Q: What surface does the binder cover on this flagellar basal body protein from Thermotogota?

The target: MLRGIYTAAMGMLLDMSKLDVTANNLANVETVAYKRDKLAFRAYQDRAIYALPDRRQPIGNLTYSAVLDDVFLDSSMGTFMKTDNPMDFAIDGEGFFSLLGEDGVYYSRAGNFKLNEEGYLVNTDGLMVLDENNQPIRFESSYVVDADGYIRDPVGNVITRLGIYNFDDPGELRKIGYTLFQPTEESGQPVVADEFRILSGYVELSNVNAIDEMVNLIEAQRHFEISQKALTVSDETLAKLISQVGSLK

The starting 71-residue minibinder: DDEEIKKVIKSLTKAIKGISRVMREIQKVIIELMKDPSEENERIIVELFKVLHQLISVQVKLLKIRLKLQQ

In silico complex, binder last:
């Protein structure tokens, strides 16, 4: 058994995790309010210790740890883009829109809404946007959403208020699809947000930096290639050693 | 023209995701083989990493093309 195969294999499995995260981020660079995935440095360091065979641990244990537990959500705000669409909203500050999902309430930073055939405010997936009372919102194009999230008719009467919620640790939210989140034990439960402004006519862009992600992708590809070549060299080195022992040396 | 570009981007995204799924399945097989070391399983692991290298090369090319079209 070649010790070099497990060293290269563990490094290549770590590279696979980085490639998967980076490819997903790049695939969603133009998805409204997409929050990039990242490998957490502390969790990655702990998993890298298990993934690096030189740390006195069996290779098998390191493999199991490195793939599942190292991916975190980067909850930082993306930049805002003015669209001049009155149905587009961005949250400047902390907080998430609330939406009606199959399993209860989902949360999202994506505010590119539209009306369904019944006149309800929905996201691009057709999920109904919820007000502060967890009720779907019947909306008209003449309505205005103010900076505090109140929905007003053209006369100025309050119809309702957007349900905007925050979490103790948004990085621990569980991602559902691309832009939807559910709370976890680690993220905390939703609480009414109080430090935000709603920007009408804007969308929040993804927080993915395409240049940085492409650099990370190419770096991981290069490291994977070096590890694969090292694996091949280890086999050839053994073959040369056997040949040299059997020859006139 | 713009509609043709959007169609190409959608096809590229589908291919990129398909490659990711195949790579994840190969990774699972490699992990299982590493649990039961033998010379046969080590040879299979080496071959599977060669396949992964080819898939990664294709995926990186597709991502570069997709990024270029989105500019």
């Amino acid at each position: 058994m070649l010790r070099g195969i497990y060293t290269a294999a563990m490094g290549m499995l770590l590279d696979m995790s980085k490639l998967d995260v980076t490819a997903n981020n790049l695939a969603n660079v133009e998805t409204v309010a997409y929050k990039r995935d990242k490998l957490a440095f502390r969790a990655y360091q702990d998993r890298a210790i298990y993934a690096l065979p030189d740390r006195r641990q069996p290779i098998g244990n390191l493999t199991y740890s490195a793939v599942l537990d190292d991916v975190f959500l980067d909850s930082s705000m993306g930049t805002f883009m003015k669209t001049d669409n009155p149905m587009d909203f961005a949250i400047d500050g902390e907080g998430f829109f609330s939406l009606l999902g199959e399993d209860g309430v989902y949360y999202s930073r994506a505010g590119n809404f539209k009306l369904n055939e019944e006149g309800y405010l929905v996201n691009t997936d057709g999920l109904m946007v919820l007000d502060e009372n967890n009720q779907p919102i019947r909306f008209e194009s003449s309505y205005v959403v103010d900076a505090d999230g109140y929905i007003r008719d053209p006369v100025g009467n309050v119809i309702t208020r957007l349900g905007i919620y925050n979490f103790d640790d948004p990085g621990e939210l569980r991602k559902i699809g691309y832009t939807l989140f559910q709370p976890t034990e680690e993220s905390g439960q939703p609480v009414v947000a109080d430090e935000f402004r709603i920007l009408s006519g804007y969308v929040e862009l993804s927080n993915v930096n395409a240049i940085d992600e492409m650099v990370n992708l190419i770096e991981a590809q290069r490291h994977f290639e070096i590890s694969q070549k090292a694996l091949t060299v280890s086999d050839e080195t053994l073959a040369k050693l056997i040949s040299q022992v059997g020859s006139l040396k | 023209d713009d509609e043709e570009i959007k169609k190409v981007i959608k096809s590229l995204t589908k291919a990129i995701k398909g490659i990711s799924r195949v790579m994840r399945e190969i990774q699972k097989v490699i992990i299982e083989l590493m649990k039961d070391p033998s010379e046969e399983n080590e040879r299979i692991i080496v071959e599977l990493f060669k396949v992964l290298h080819q898939l990664i090369s294709v995926q990186v090319k597709l991502l570069k093309i997709r990024l270029k079209l989105q500019q």

A: Its two helices lie along a largely hydrophobic strip, edged with polar residues, formed by helices near the target's two ends. All structures and binding effects here are computed, not measured. Each mutant is made from, and compared with, the best design so far: the incumbent.

Q: Binder I56, in helix 2, rests against target M16, L19, Q221 and F224. What does I56Y do?

A: It is predicted to diminish binding sharply, and no reliable pose emerges. Tyrosine is probably too bulky for this enclosed spot.

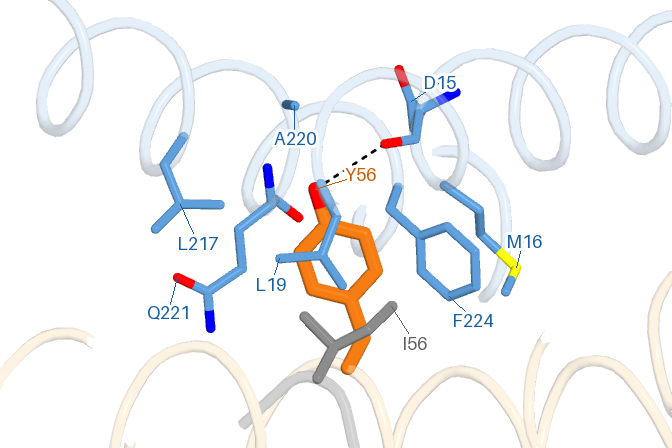
I56Y beside target M16, L19, Q221 and F224, with the old side chain gray, the new one orange and target residues blue. In every panel, a dashed line is a polar contact in that particular model; a bond that most other predictions lack is treated as absent in the text.

Q: Binder K17, in helix 1, touches and hydrogen-bonds to target Y178. What about K17R?

A: This change is predicted to boost binding and is kept. Arginine holds Y178 and adds a hydrogen bond to target N28, plausibly because its forked tip offers more donors.

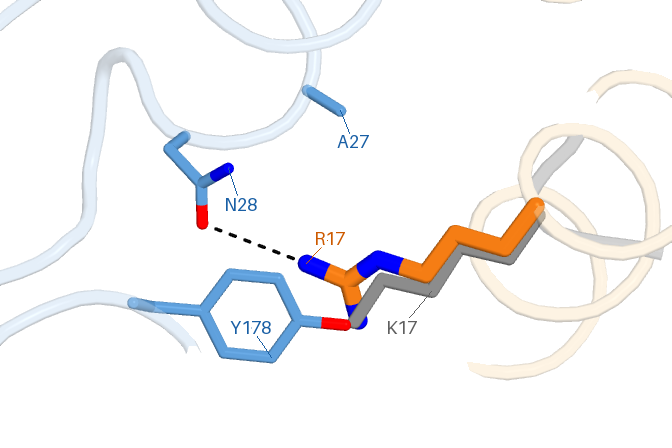
K17R with target N28 and Y178.

Q: And H53N, where the binder's histidine meets target F224 and E225?

A: A boost in binding is predicted, so it joins the incumbent. Asparagine retains both neighbours and adds target Q228; a compact amide may suit this partly polar patch.

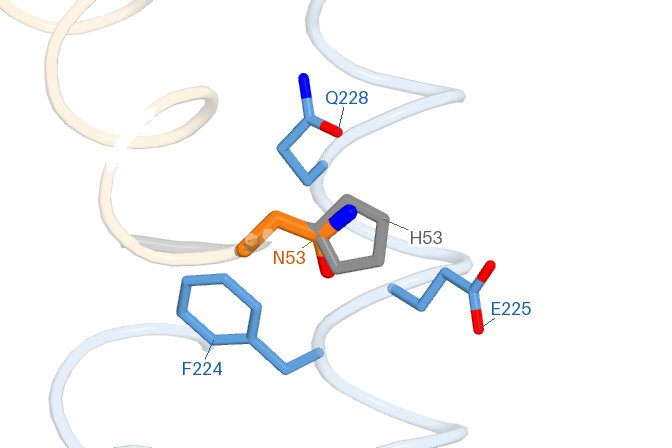
H53N with target F224, E225 and Q228.

Q: Take I45L, V60Y and Q70N together. Binder I45 has no lasting partner, V60 touches target L217 and Q221, and Q70 touches target E30.

A: The trio is predicted to diminish binding and is dropped. L45 stays unengaged, Y60 trades Q221 for target M214 and I218, and N70 hydrogen-bonds to E30. Binder R66 gains a salt bridge, but F49, I56 and K64 each lose a partner. Tyrosine may shift the helix, though no change is isolated.

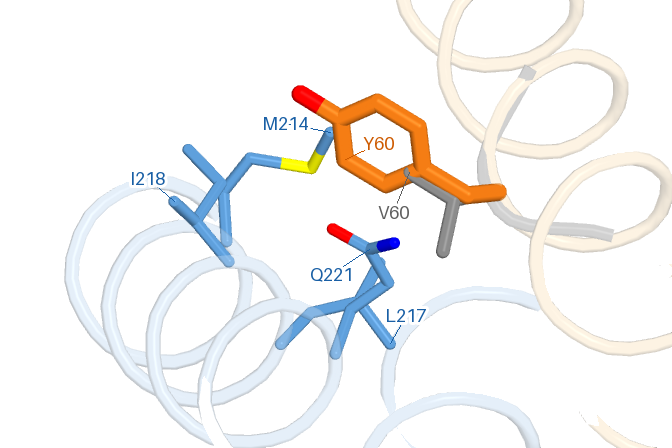
V60Y with target M214, L217, I218 and Q221.

Q: Binder V46 lies against target I5, L231 and D235. How does V46I fare?

A: Predicted binding is about unchanged, so valine stays. Isoleucine keeps I5 and L231 but loses D235; the extra carbon apparently buys nothing.

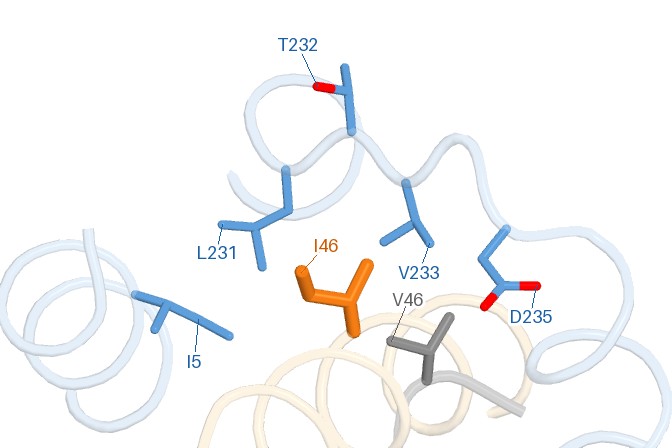
V46I with target I5, L231 and D235.

Q: Binder I30, in helix 1, only grazes target L13. What comes of I30Y?

A: It is predicted to diminish binding severely, with no dependable placement of the binder. So light a contact hardly explains that; the ring may crowd the interface or the binder's own core.

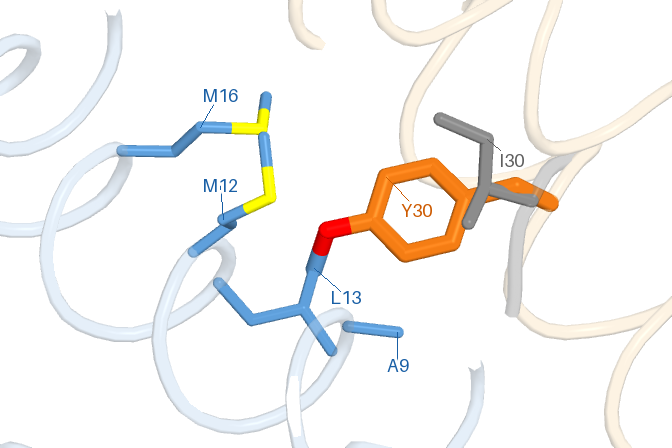
I30Y with target A9, M12, L13 and M16.

Q: Binder F49 sits among target A9, M12, L13, F224 and L231. What about F49V?

A: This is predicted to diminish binding greatly. Valine touches only target M12 and Q228, probably leaving much of a hydrophobic pocket empty.

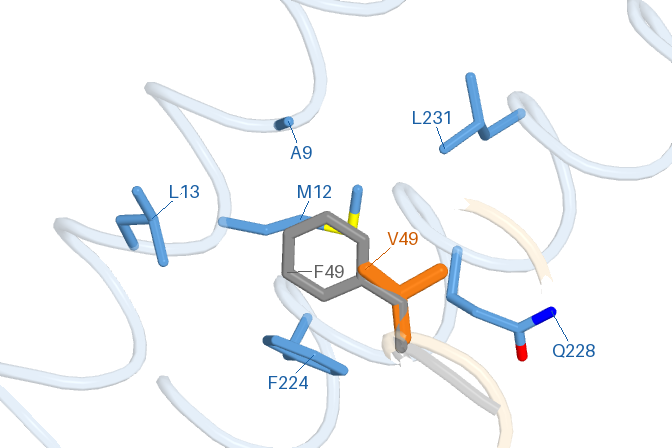
F49V with target A9, M12, L13, F224, Q228 and L231.

Q: And M23F, where the binder's methionine leans on target M16?

A: Binding is predicted to diminish, so methionine remains. The ring scarcely reaches M16, and binder I56 loses that residue too. A flexible chain likely fits here more easily.

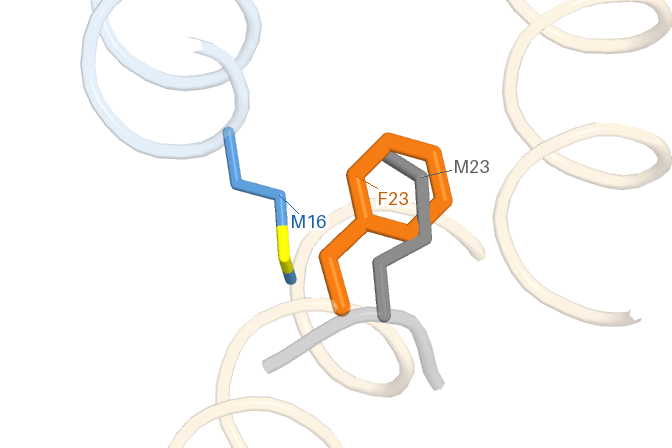
M23F with target M16.

Q: What does F49W do in the pocket between target A9, M12, L13, F224 and L231?

A: It is predicted to diminish binding steeply, and the model finds no trustworthy pose. In this design, the larger ring may be awkward to seat.

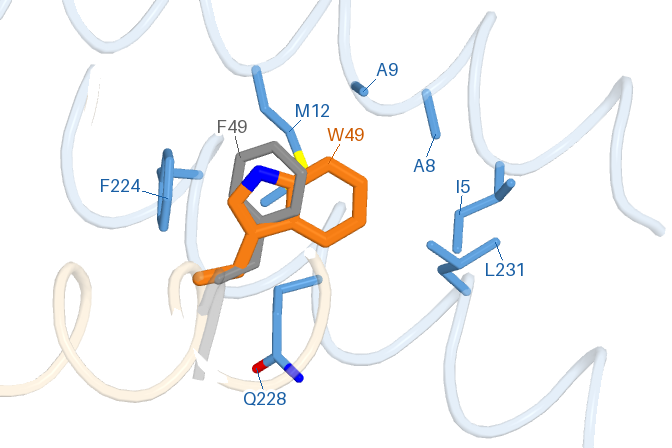
F49W with target A9, M12, F224 and L231.

Q: How about I56L, replacing the isoleucine that touches target M16, L19, Q221 and F224?

A: The swap is predicted to diminish binding and is set aside. Leucine loses M16, and binder L63 loses target L217. The two side chains are equal in size, so branching probably matters.

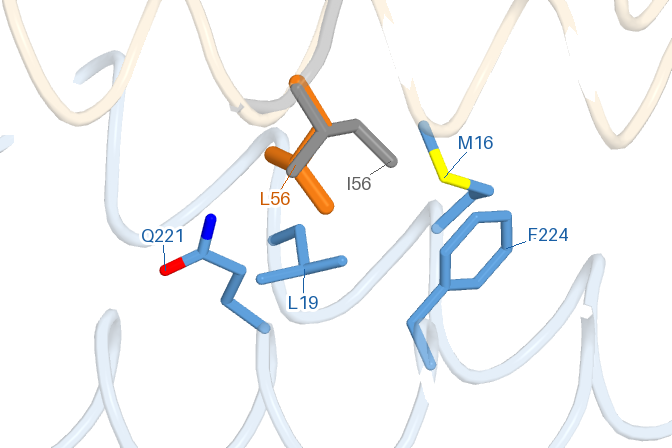
I56L with target M16, L19, Q221 and F224.

Q: And F49H, where phenylalanine contacts target A9, M12, L13, F224 and L231?

A: Predicted binding is heavily diminished, and the pose is uncertain. Histidine's smaller, polar ring presumably matches these greasy walls poorly.

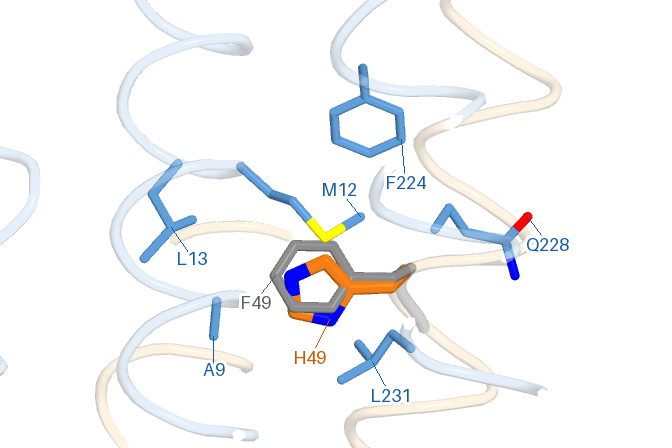
F49H laid onto the earlier design's pose, with target A9, M12, L13, F224 and L231.

Q: Consider Q27K, Q59R and Q70L. Binder Q27 touches target L13 and M16, Q59 brushes target A23, and Q70 meets target E30.

A: Together they are predicted to boost binding, and all enter the incumbent. K27 keeps its neighbours and hydrogen-bonds to target S17. R59 forms a salt bridge with target D20 and a hydrogen bond to the target's L19 backbone, while L70 still meets E30.

Elsewhere, binder R66 pairs with E30 and L63 and L67 gain contacts, though R24 gives up D20, R17 loses target N28 and I56 loses M16. Charge pairing may help, but no single change can be credited.

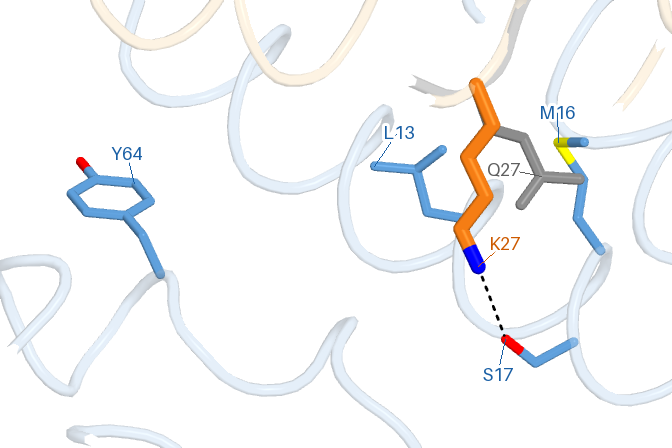
Q27K with target L13, M16 and S17.

Q: Binder V60 contacts target L217 and Q221. What does V60T do?

A: It is predicted to leave binding much as it is, so valine stays. Threonine keeps both contacts and hydrogen-bonds to Q221, a gain perhaps offset by the cost of stripping water from its hydroxyl.

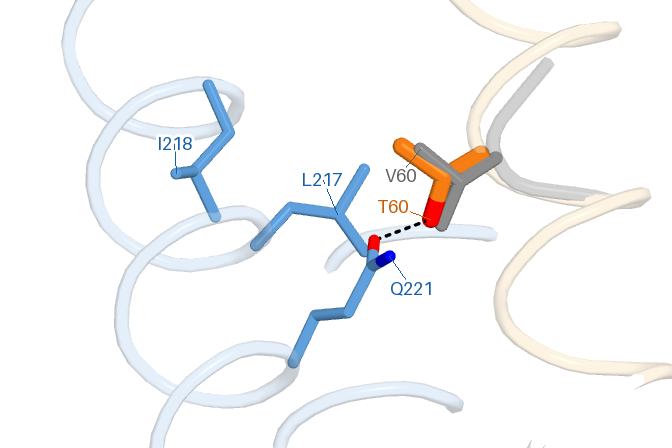
V60T with target L217 and Q221.

Q: What about F49W, K50V and R59L together? Binder F49 touches target A9, M12, L13 and F224; K50 touches target T232; R59 engages target L19, D20 and A23.

A: This mutant is predicted to diminish binding and is not kept. Tryptophan does settle here, losing L13 but adding target A8, S227, Q228 and L231. V50 meets Q228. L59 only skims A23, while binder R24 reclaims D20 and K27 pairs with target D69. Losing arginine's bonds may hurt, but the effects cannot be separated.

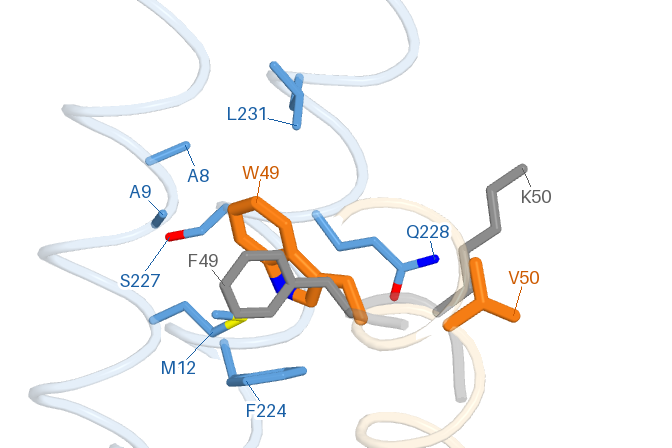
F49W and K50V with target A8, A9, M12, F224, Q228 and L231.

Q: Binder K27 lies across target L13 and M16 and hydrogen-bonds to target S17. And K27Y?

A: Diminished binding is predicted, so lysine stays. Tyrosine keeps the hydrophobic contacts but not the hydrogen bond. A slender chain with a polar tip seems better suited.

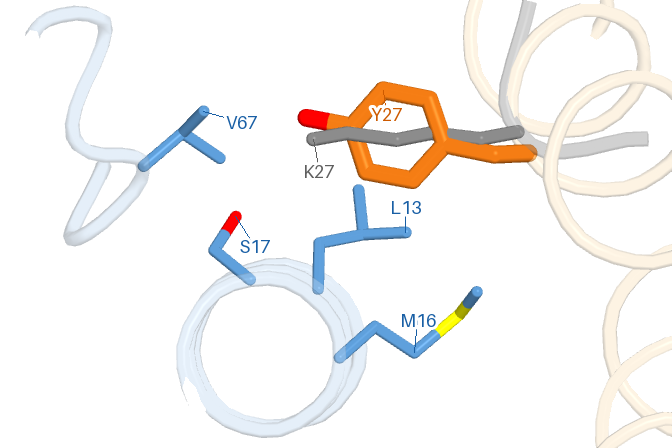
K27Y with target L13, M16 and S17.

Q: Take I31F, V60I and R66N. Binder I31 grazes target L13, and V60 touches target L217 and Q221. R66 hydrogen-bonds to the target's A27 backbone and pairs with target E30.

A: The set is predicted to diminish binding substantially and is discarded. F31 reaches target L13, Y64 and L68, and I60 keeps valine's partners. N66 holds nothing steadily; binder L67 loses target A210, while I56 regains M16. The shorter, uncharged residue at 66 is a plausible cause, though not an isolated one.

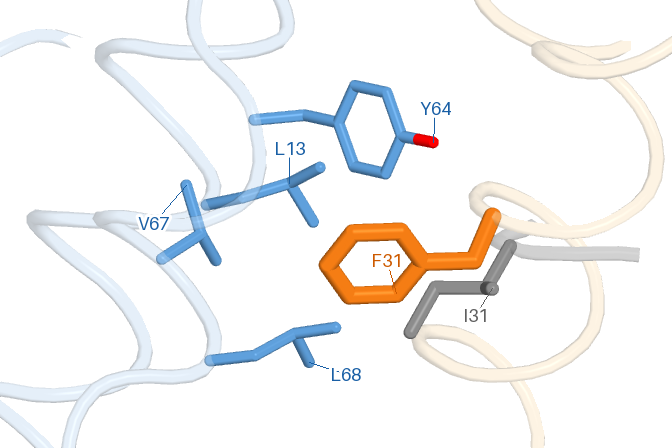
I31F with target L13, Y64 and L68.

Q: Binder L52 rests on target M16 and F224. How does L52A fare?

A: It is predicted to boost binding and is carried forward. Alanine keeps both partners, binder F49 gains M16, and R59 lies closer against target D20, though L63 loses target A27. Trimming the side chain may let its neighbours settle in.

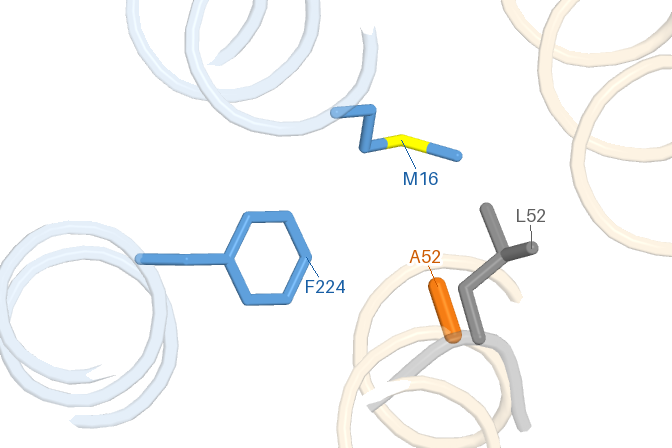
L52A with target M16 and F224.

Q: Which design comes out best overall?

A: The one carrying K17R, Q27K, L52A, H53N, Q59R and Q70L. Together, these are predicted to boost binding greatly over the start, with a confidently modelled interface.

Its sequence: DDEEIKKVIKSLTKAIRGISRVMREIKKVIIELMKDPSEENERIIVELFKVANQLISVRVKLLKIRLKLLQ

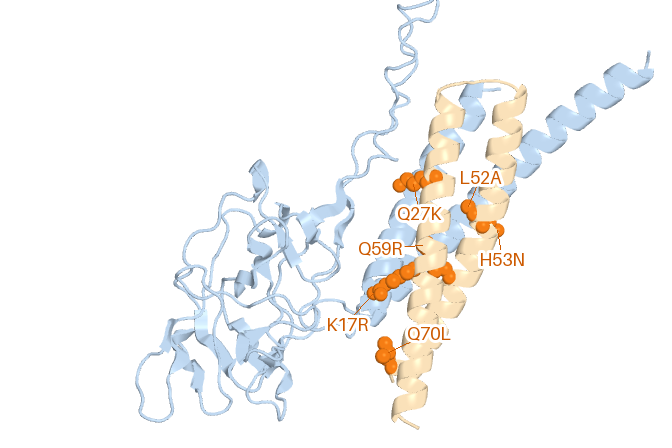
The whole final complex, target pale blue and binder pale orange, with side chains that differ from the start as orange spheres.

Q: What does this target want from a binder?

A: The predictions favor a closely fitted hydrophobic centre: phenylalanine at binder position 49, in the pocket lined by target A9, M12, L13 and F224, and isoleucine at 56, against target L19 and F224. Nearby they prefer small alanine at 52, compact asparagine at 53 and flexible methionine at 23. Position 46 accepts valine or isoleucine, and 60 valine or threonine.

Around the edges, they favor long, positively charged side chains: binder R17 at target Y178, K27 across target L13 and M16, R59 at target D20 and R66 at target E30. Support for the last two comes only from combined changes.

They argue against valine, histidine or tryptophan at binder position 49, leucine at 56, and the aromatic rings tried at 23, 27, 30 and 56.